Substitutions in a minibinder against a YcfA family protein

The target was a bacterial YcfA family protein.

Target sequence: MSQADKLLAKILSGTSDKNIAFEQLCQLLIKLGFDERIRGSHHIYTKDGIEEILNLQPKQGKAKAYQVKQVREVILKYELGEQDESAL

Starting binder sequence: MAGMSPEELRRERRRRLRRAVRRSARKMLENFLEEYQESIRRGASRETLLEELRYALSSAREYMELLEEAQ

Backbone model:
Amino acid sequence: MSQADKLLAKILSGTSDKNIAFEQLCQLLIKLGFDERIRGSHHIYTKDGIEEILNLQPKQGKAKAYQVKQVREVILKYELGEQDESAL
Amino acid sequence: MAGMSPEELRRERRRRLRRAVRRSARKMLENFLEEYQESIRRGASRETLLEELRYALSSAREYMELLEEAQ
């Protein structure tokens, strides 16, 4: 299980939203195929086929919990992290 | 490219972008408000609440700038 898979599981659990490293969340989104655009302290993520635009901003190296929740909702809506589902 | 001119395709893309920004901003605000109310119930300090609000307002401002770009 990769570091990205472990972070994805942590995010999907919804129990650690206040303790997600900002850089790790950004790298996960890039691995999931999002394009990143940086505007000041904001990292903007977009991906073809996804309606939502994710706007992330760090606080002392961590993502804000409401931003993690927004990312989780997008991952679930578009089934971006269902690697175990494809194995079924 | 039957069906749409290049101009129509660009206009449709901008309209989709505007819709995406508005939806994303609304969802961010909804999620933030839930956390803000929880912080209040937990007795978070005035300084903490102001900092949480500053972060959310900065995010909302960024969504507004993205919306302006998509005009």

All structures and effects on binding described here were computed by a predictive model, and none was measured in a laboratory.

Round 1. Glu52Gln/Tyr55Leu altered the binder's second helix, where Glu52 grazed target Lys64 and Tyr55 lay against target Gln57, Lys59 and Lys64. Predicted binding was far weaker, and the starting design remained the parent sequence. The variant could not be placed reliably on the target. Leucine may have covered these long side chains less well than a flat ring, although its effect was not isolated.

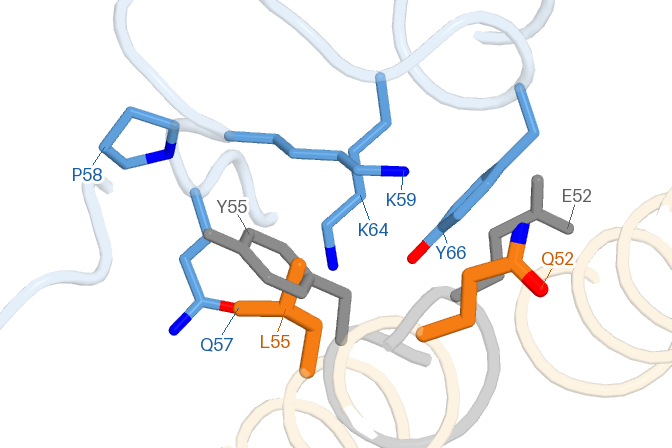
Tyr55Leu and Glu52Gln near target Gln57, Lys59 and Lys64, with old side chains in gray, new ones in orange and target residues in blue. Only one of the repeated predictions is pictured each time, with dashes for its possible hydrogen bonds; the text follows the consensus of the predictions, so the two can differ.

Round 2. Ser24Leu/Asn31Glu/Glu35Val changed the first helix. Ser24 hydrogen-bonded to the target backbone at Ile53, and Glu35 did so at Tyr66, while Asn31 touched target Tyr66 and Lys69 and bonded to Glu73. The calculation strongly disfavored the variant, which had no dependable binding position. Leucine and valine side chains cannot form hydrogen bonds, and target Glu73 might have repelled the new glutamate.

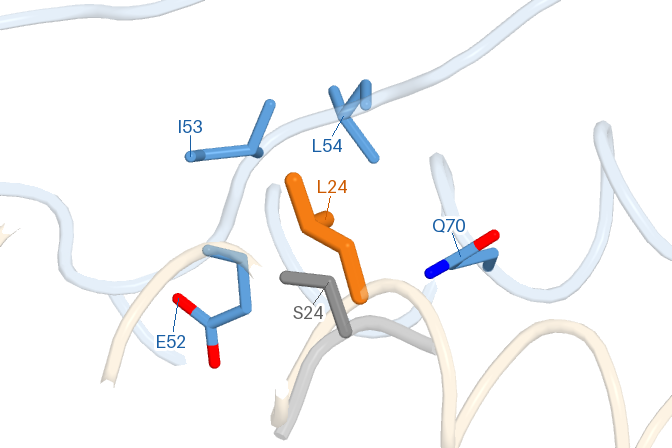
Ser24Leu superimposed on the parent's pose, beside target Glu52, Ile53, Leu54 and Gln70.

Round 3. Ser59Asp/Glu62Met lay in the second helix. The backbone of Ser59 bonded to target Asn55, and Glu62 formed a salt bridge with target Arg39 while resting on His42 and Asn55. Predicted affinity increased greatly, and the variant became the parent sequence. Asp59 kept the backbone bond and added hydrogen bonds to target Tyr66 and Gln67. Met62 gave up the salt bridge but also reached target Ile44, and binder Glu51 gained a salt bridge to target Lys59. Either the polar bonds or the added nonpolar packing could have driven the gain.

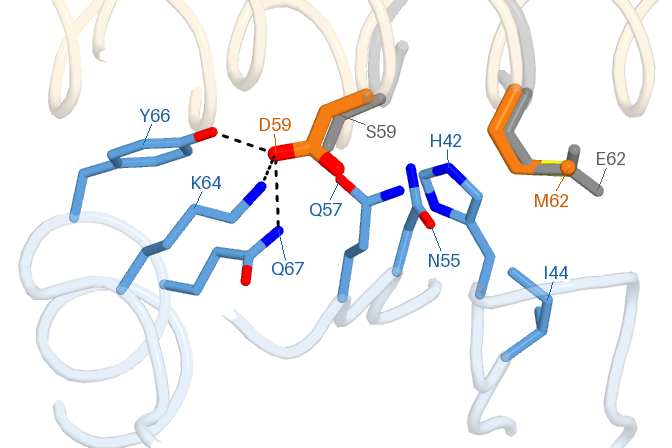
Ser59Asp and Glu62Met among target His42, Ile44, Asn55, Tyr66 and Gln67.

Round 4. Phe32Val/Asp59Asn replaced two residues, one on each helix, that both contacted target Tyr66. Predicted affinity decreased, and the parent was retained. Val32 made no lasting contact, while Asn59 turned to target His42, Asn55 and Gln57. Binder Tyr55 took over the bonds to target Tyr66 and Gln67, but binder Lys27 lost its salt bridge. The missing ring, the missing charge or both probably accounted for the decline.

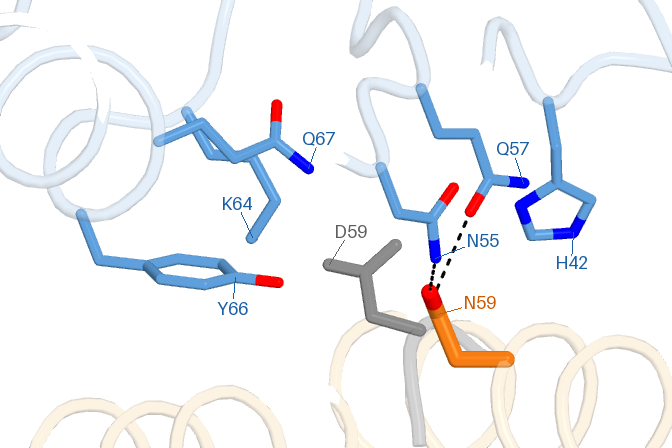
Asp59Asn with target His42, Asn55, Gln57, Tyr66 and Gln67.

Round 5. Pro6Arg/Arg61Glu involved one position in each helix, neither in steady contact with the target. Predicted binding was essentially unchanged, and the pair was not adopted. The new side chains also stayed out of the interface. Binder Glu51 lost its salt bridge to target Lys59, which suggested that this pairing contributed little.

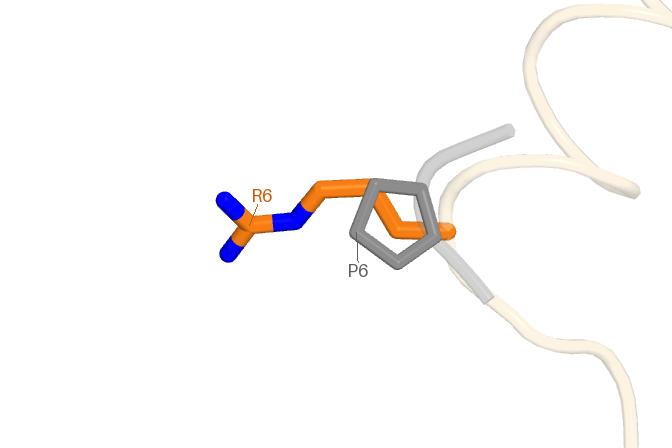
Pro6Arg, with no target residue near enough to be drawn.

Round 6. Arg23Lys/Ser24Asn/Asp59Arg spanned both helices. Arg23 paired with target Glu51, Ser24 bonded to target Ile53, and Asp59 to target Tyr66 and Gln67. The variant was far inferior by the score, and no trustworthy complex emerged. Arginine at position 59 would have brought bulk and positive charge near target Lys64, although asparagine may also have fitted poorly in the place of serine.

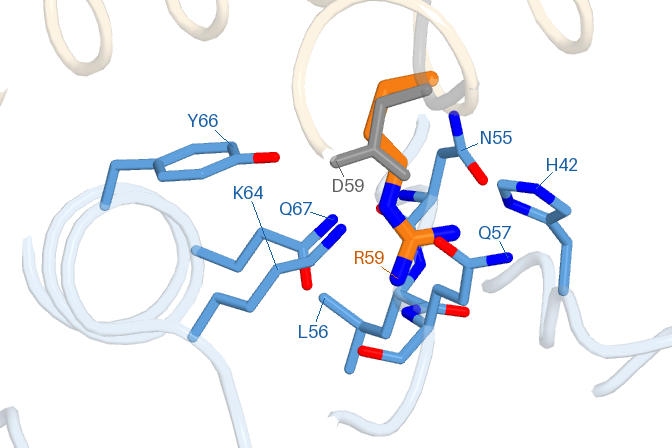
Asp59Arg overlaid on the parent's pose, among target His42, Asn55, Lys64, Tyr66 and Gln67.

Round 7. Asn31Gln/Tyr55Trp/Asp59Val changed, respectively, a partner of target Glu73, the ring lying on target Gln57, Lys59 and Lys64, and the acid bonded to target Tyr66 and Gln67. Predicted affinity decreased sharply. The binder's position was too uncertain for contacts to be assigned. Valine could not have reproduced the aspartate's side-chain bonds, and the two larger residues may have crowded their sites.

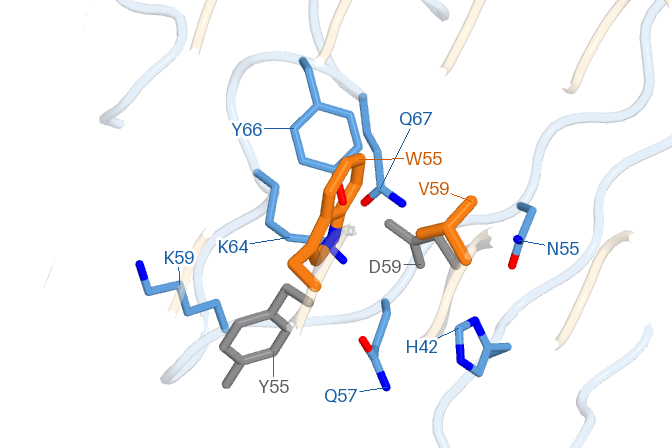
Tyr55Trp and Asp59Val placed on the parent's pose, near target Gln57, Lys59, Lys64, Tyr66 and Gln67.

Round 8. Glu51Leu/Tyr55Phe removed, from the second helix, the acid paired with target Lys59 and the hydroxyl of the neighboring ring. The calculation rated the variant about level with the parent sequence, which was kept. Leu51 made no stable contact, but Phe55 preserved the tyrosine's packing and bonded through its backbone to target Lys64. Taken with the leucine and tryptophan variants, this suggested that a ring of this size mattered more than its hydroxyl.

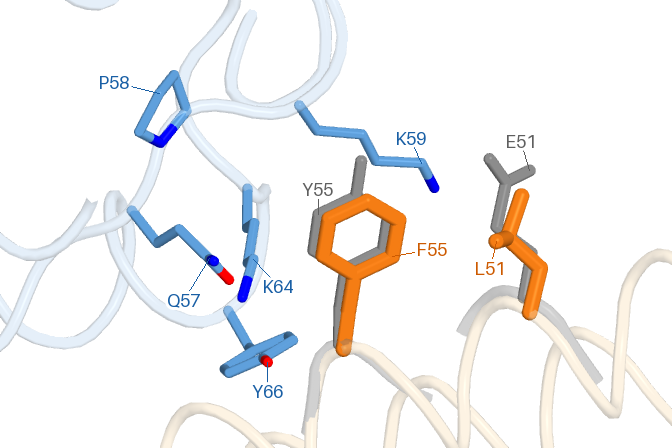
Tyr55Phe and Glu51Leu beside target Gln57, Pro58, Lys59 and Lys64.

Round 9. Phe32Arg/Leu66Val exchanged two nonpolar residues: Phe32 in the first helix rested on target Tyr66, and Leu66 in the second on target Ile44. Predicted binding was much weaker, with no reliable arrangement of the two proteins. Arginine was probably a poor replacement for an aromatic ring on this basic surface, and valine may have been too short to reach target Ile44.

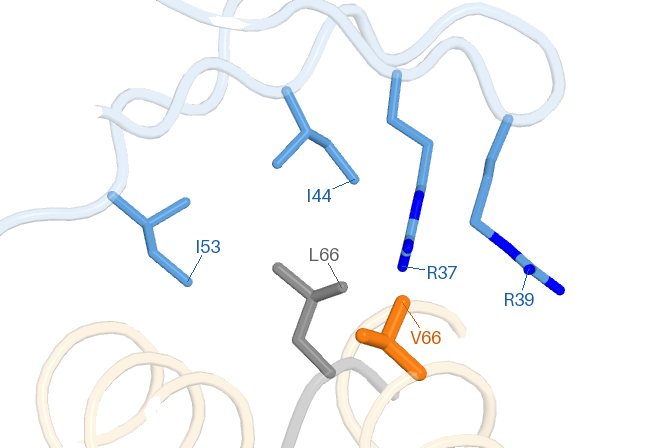
Leu66Val near target Arg37, Arg39, Ile44 and Ile53.

Round 10. Lys27Arg/Gln37Gly/Thr48Val changed a first-helix lysine that formed a salt bridge with target Glu73, along with two residues outside the interface. The calculation favored the variant, and all three substitutions entered the parent sequence. Arg27 kept the salt bridge despite lying near the like charge of target Lys69, while Gly37 and Val48 made no steady contact. Arginine's broad charged group may have suited the glutamate better, but the contacts did not clearly explain the gain.

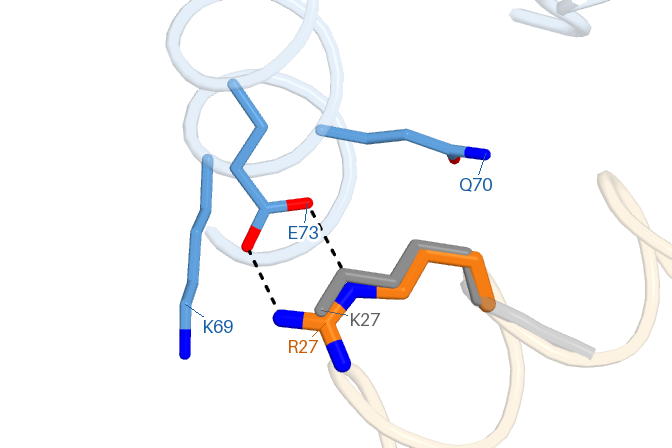
Lys27Arg with target Lys69, Gln70 and Glu73.

Round 11. Val21Ile/Arg27Lys/Met62Ile enlarged a first-helix valine that grazed target Ile53, restored lysine opposite target Glu73, and replaced the methionine lying across target Arg39, His42, Ile44 and Asn55. The result was far inferior by the score. Lys27 and Ile62 kept those partners, and Ile21 settled against target Ile53 as binder Ala20 lost touch with it. Such small shifts hardly explained the loss, though branched isoleucine may have fitted less comfortably than flexible methionine.

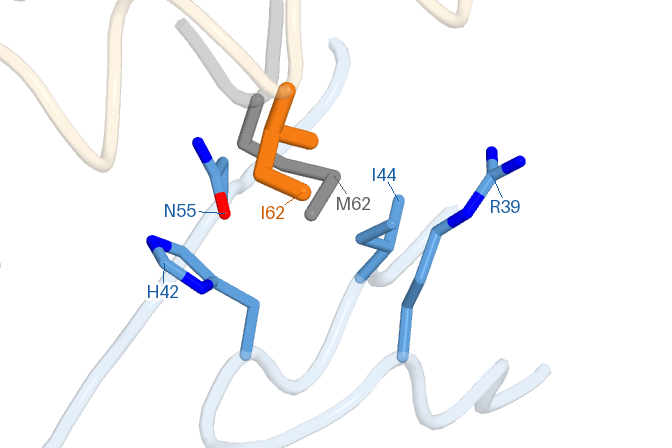
Met62Ile against target Arg39, His42, Ile44 and Asn55.

Round 12. Glu34Gln/Glu69Trp removed two acids. Glu34 in the first helix paired with target Lys69, and Glu69, near the end of the second, with target Arg37 and Arg39. The modelled interface deteriorated markedly. Gln34 still hydrogen-bonded to the lysine, but Trp69 found no steady partner, and binder Asp59 lost a salt bridge to target Lys64 that was present in the parent. Poorer charge complementarity was the likely cause.

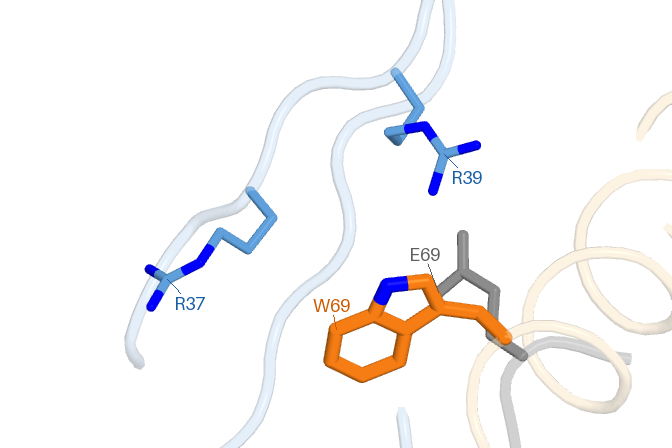
Glu69Trp beside target Arg37 and Arg39.

Round 13. Ala20Gln/Glu35Arg/Glu65Lys affected an alanine resting on target Ile53, a glutamate bonded to the backbone of target Tyr66, and a second-helix glutamate paired with target Arg39. Predicted affinity decreased steeply. Gln20 added a bond to the backbone of target Ile50, but Arg35 merely leaned on target Tyr66, binder Met28 lost contact with that ring, and Lys65 had no lasting partner. Reversing two charges probably made the binder less suited to a surface rich in lysine and arginine.

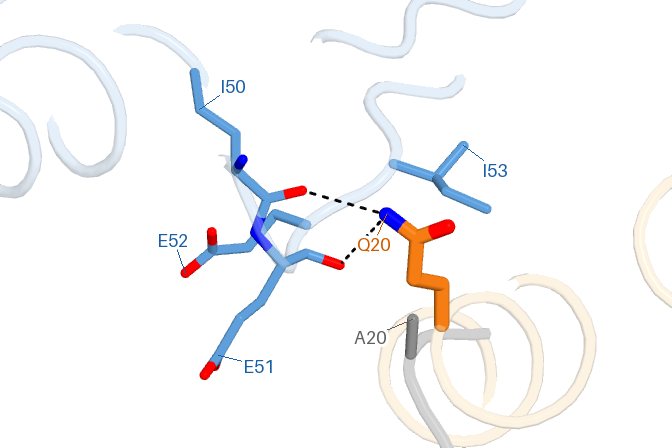
Ala20Gln alongside target Ile50, Glu51, Glu52 and Ile53.

Round 14. Phe32Tyr/Leu66Phe enlarged the side chains that met target Tyr66 and Ile44, respectively. The pair was strongly disfavored by the calculation. Tyr32 lost its hold on the target, and although Phe66 touched target Arg39 and Ile44, binder Glu69 no longer paired with target Arg37. Together with rounds 4 and 9, this suggested that both sites were selective for shape, although neither was varied alone.

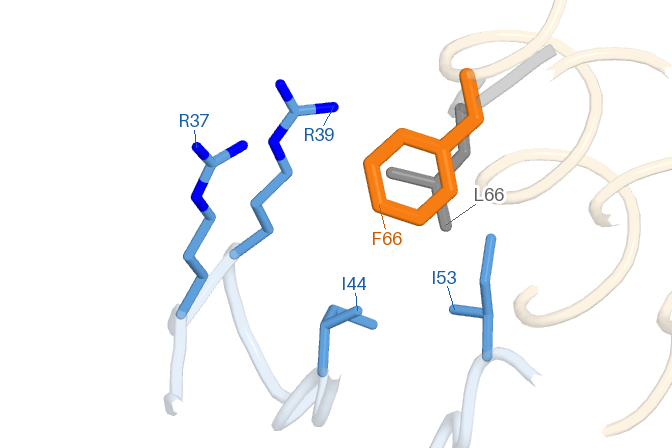
Leu66Phe near target Arg37, Arg39, Ile44 and Ile53.

Round 15. Arg23Tyr/Met62Ile/Glu69Val replaced the salt-bridge partner of target Glu51, the methionine reaching target Ile44, and the acid shared by target Arg37 and Arg39. Predicted binding was far weaker. Tyr23 lay against target Glu51 and Glu52, Ile62 kept the methionine's neighbors, and Val69 only brushed target Arg39. The lost salt bridges offered a plausible reason, though Met62Ile, shared with round 11, may have contributed.

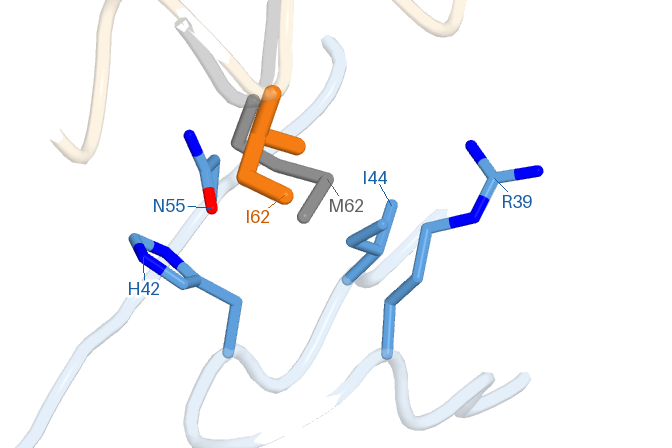
Met62Ile surrounded by target Arg39, His42, Ile44 and Asn55.

Round 16. Leu17Thr/Glu35Gln/Glu65Ala changed a first-helix leucine at the edge of target Ile53 and the acids that engaged the backbone of target Tyr66 and the side chain of target Arg39. The modelled interface improved, and the substitutions were kept. Gln35 preserved the backbone bond, while Thr17 and Ala65 scarcely met the target. Binder Tyr55 and Asp59 gained hydrogen bonds to target Lys64 and His42, respectively, while binder Ser58 lost its bond to target His42 and Asp59 its bond to target Gln57. This rearrangement may have helped, but no single substitution could be credited. The result implied that round 13 had suffered from the residues introduced more than from the loss of these two negative charges.

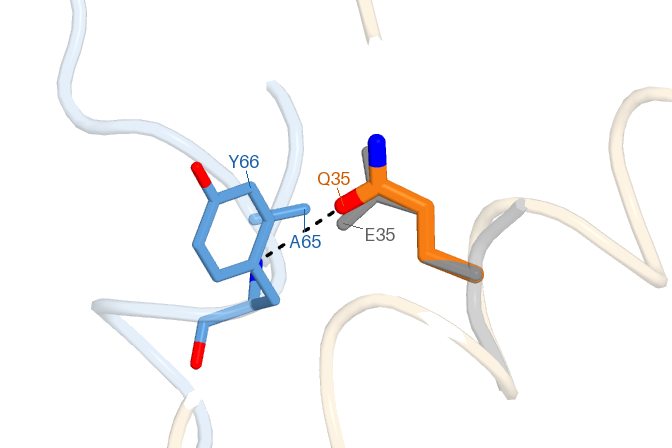
Glu35Gln beside target Ala65 and Tyr66.

The design from round 16 was the best overall, with predicted binding far stronger than at the start. It carried Leu17Thr/Lys27Arg/Glu35Gln/Gln37Gly/Thr48Val/Ser59Asp/Glu62Met/Glu65Ala.

Final binder sequence: MAGMSPEELRRERRRRTRRAVRRSARRMLENFLEQYGESIRRGASREVLLEELRYALSDARMYMALLEEAQ

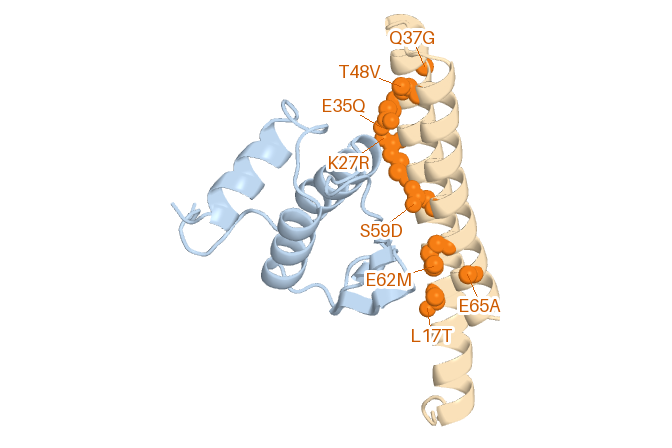
The final complex, with the target in pale blue, the binder in pale orange and side chains that differ from the start as orange spheres.

On the binder's second helix, the predictions favored aspartate at 59, bonded among target His42, Lys64, Tyr66 and Gln67, together with methionine at 62 and leucine at 66 against target Ile44. They also favored tyrosine or phenylalanine at 55, lying across target Gln57, Lys59 and Lys64, and glutamate at 69, paired with target Arg37 and Arg39. The binder's acids at 51 and 65 appeared dispensable.

On the first helix, the favored designs had small residues at 20 and 24 against target Ile53, with serine at 24 bonding to its backbone. Methionine at 28 and phenylalanine at 32 covered target Tyr66, and glutamine or glutamate at 35 bonded to its backbone. Binder Arg23, Arg27, Asn31 and Glu34 complemented target Glu51, Glu73 and Lys69.

The predictions disfavored variants that replaced binder Ser24, Phe32, Asp59, Leu66 or Glu69, put isoleucine at 62, or introduced positive charge at 35, 59 or 65. Because every round combined substitutions, these preferences for individual positions remained inferences.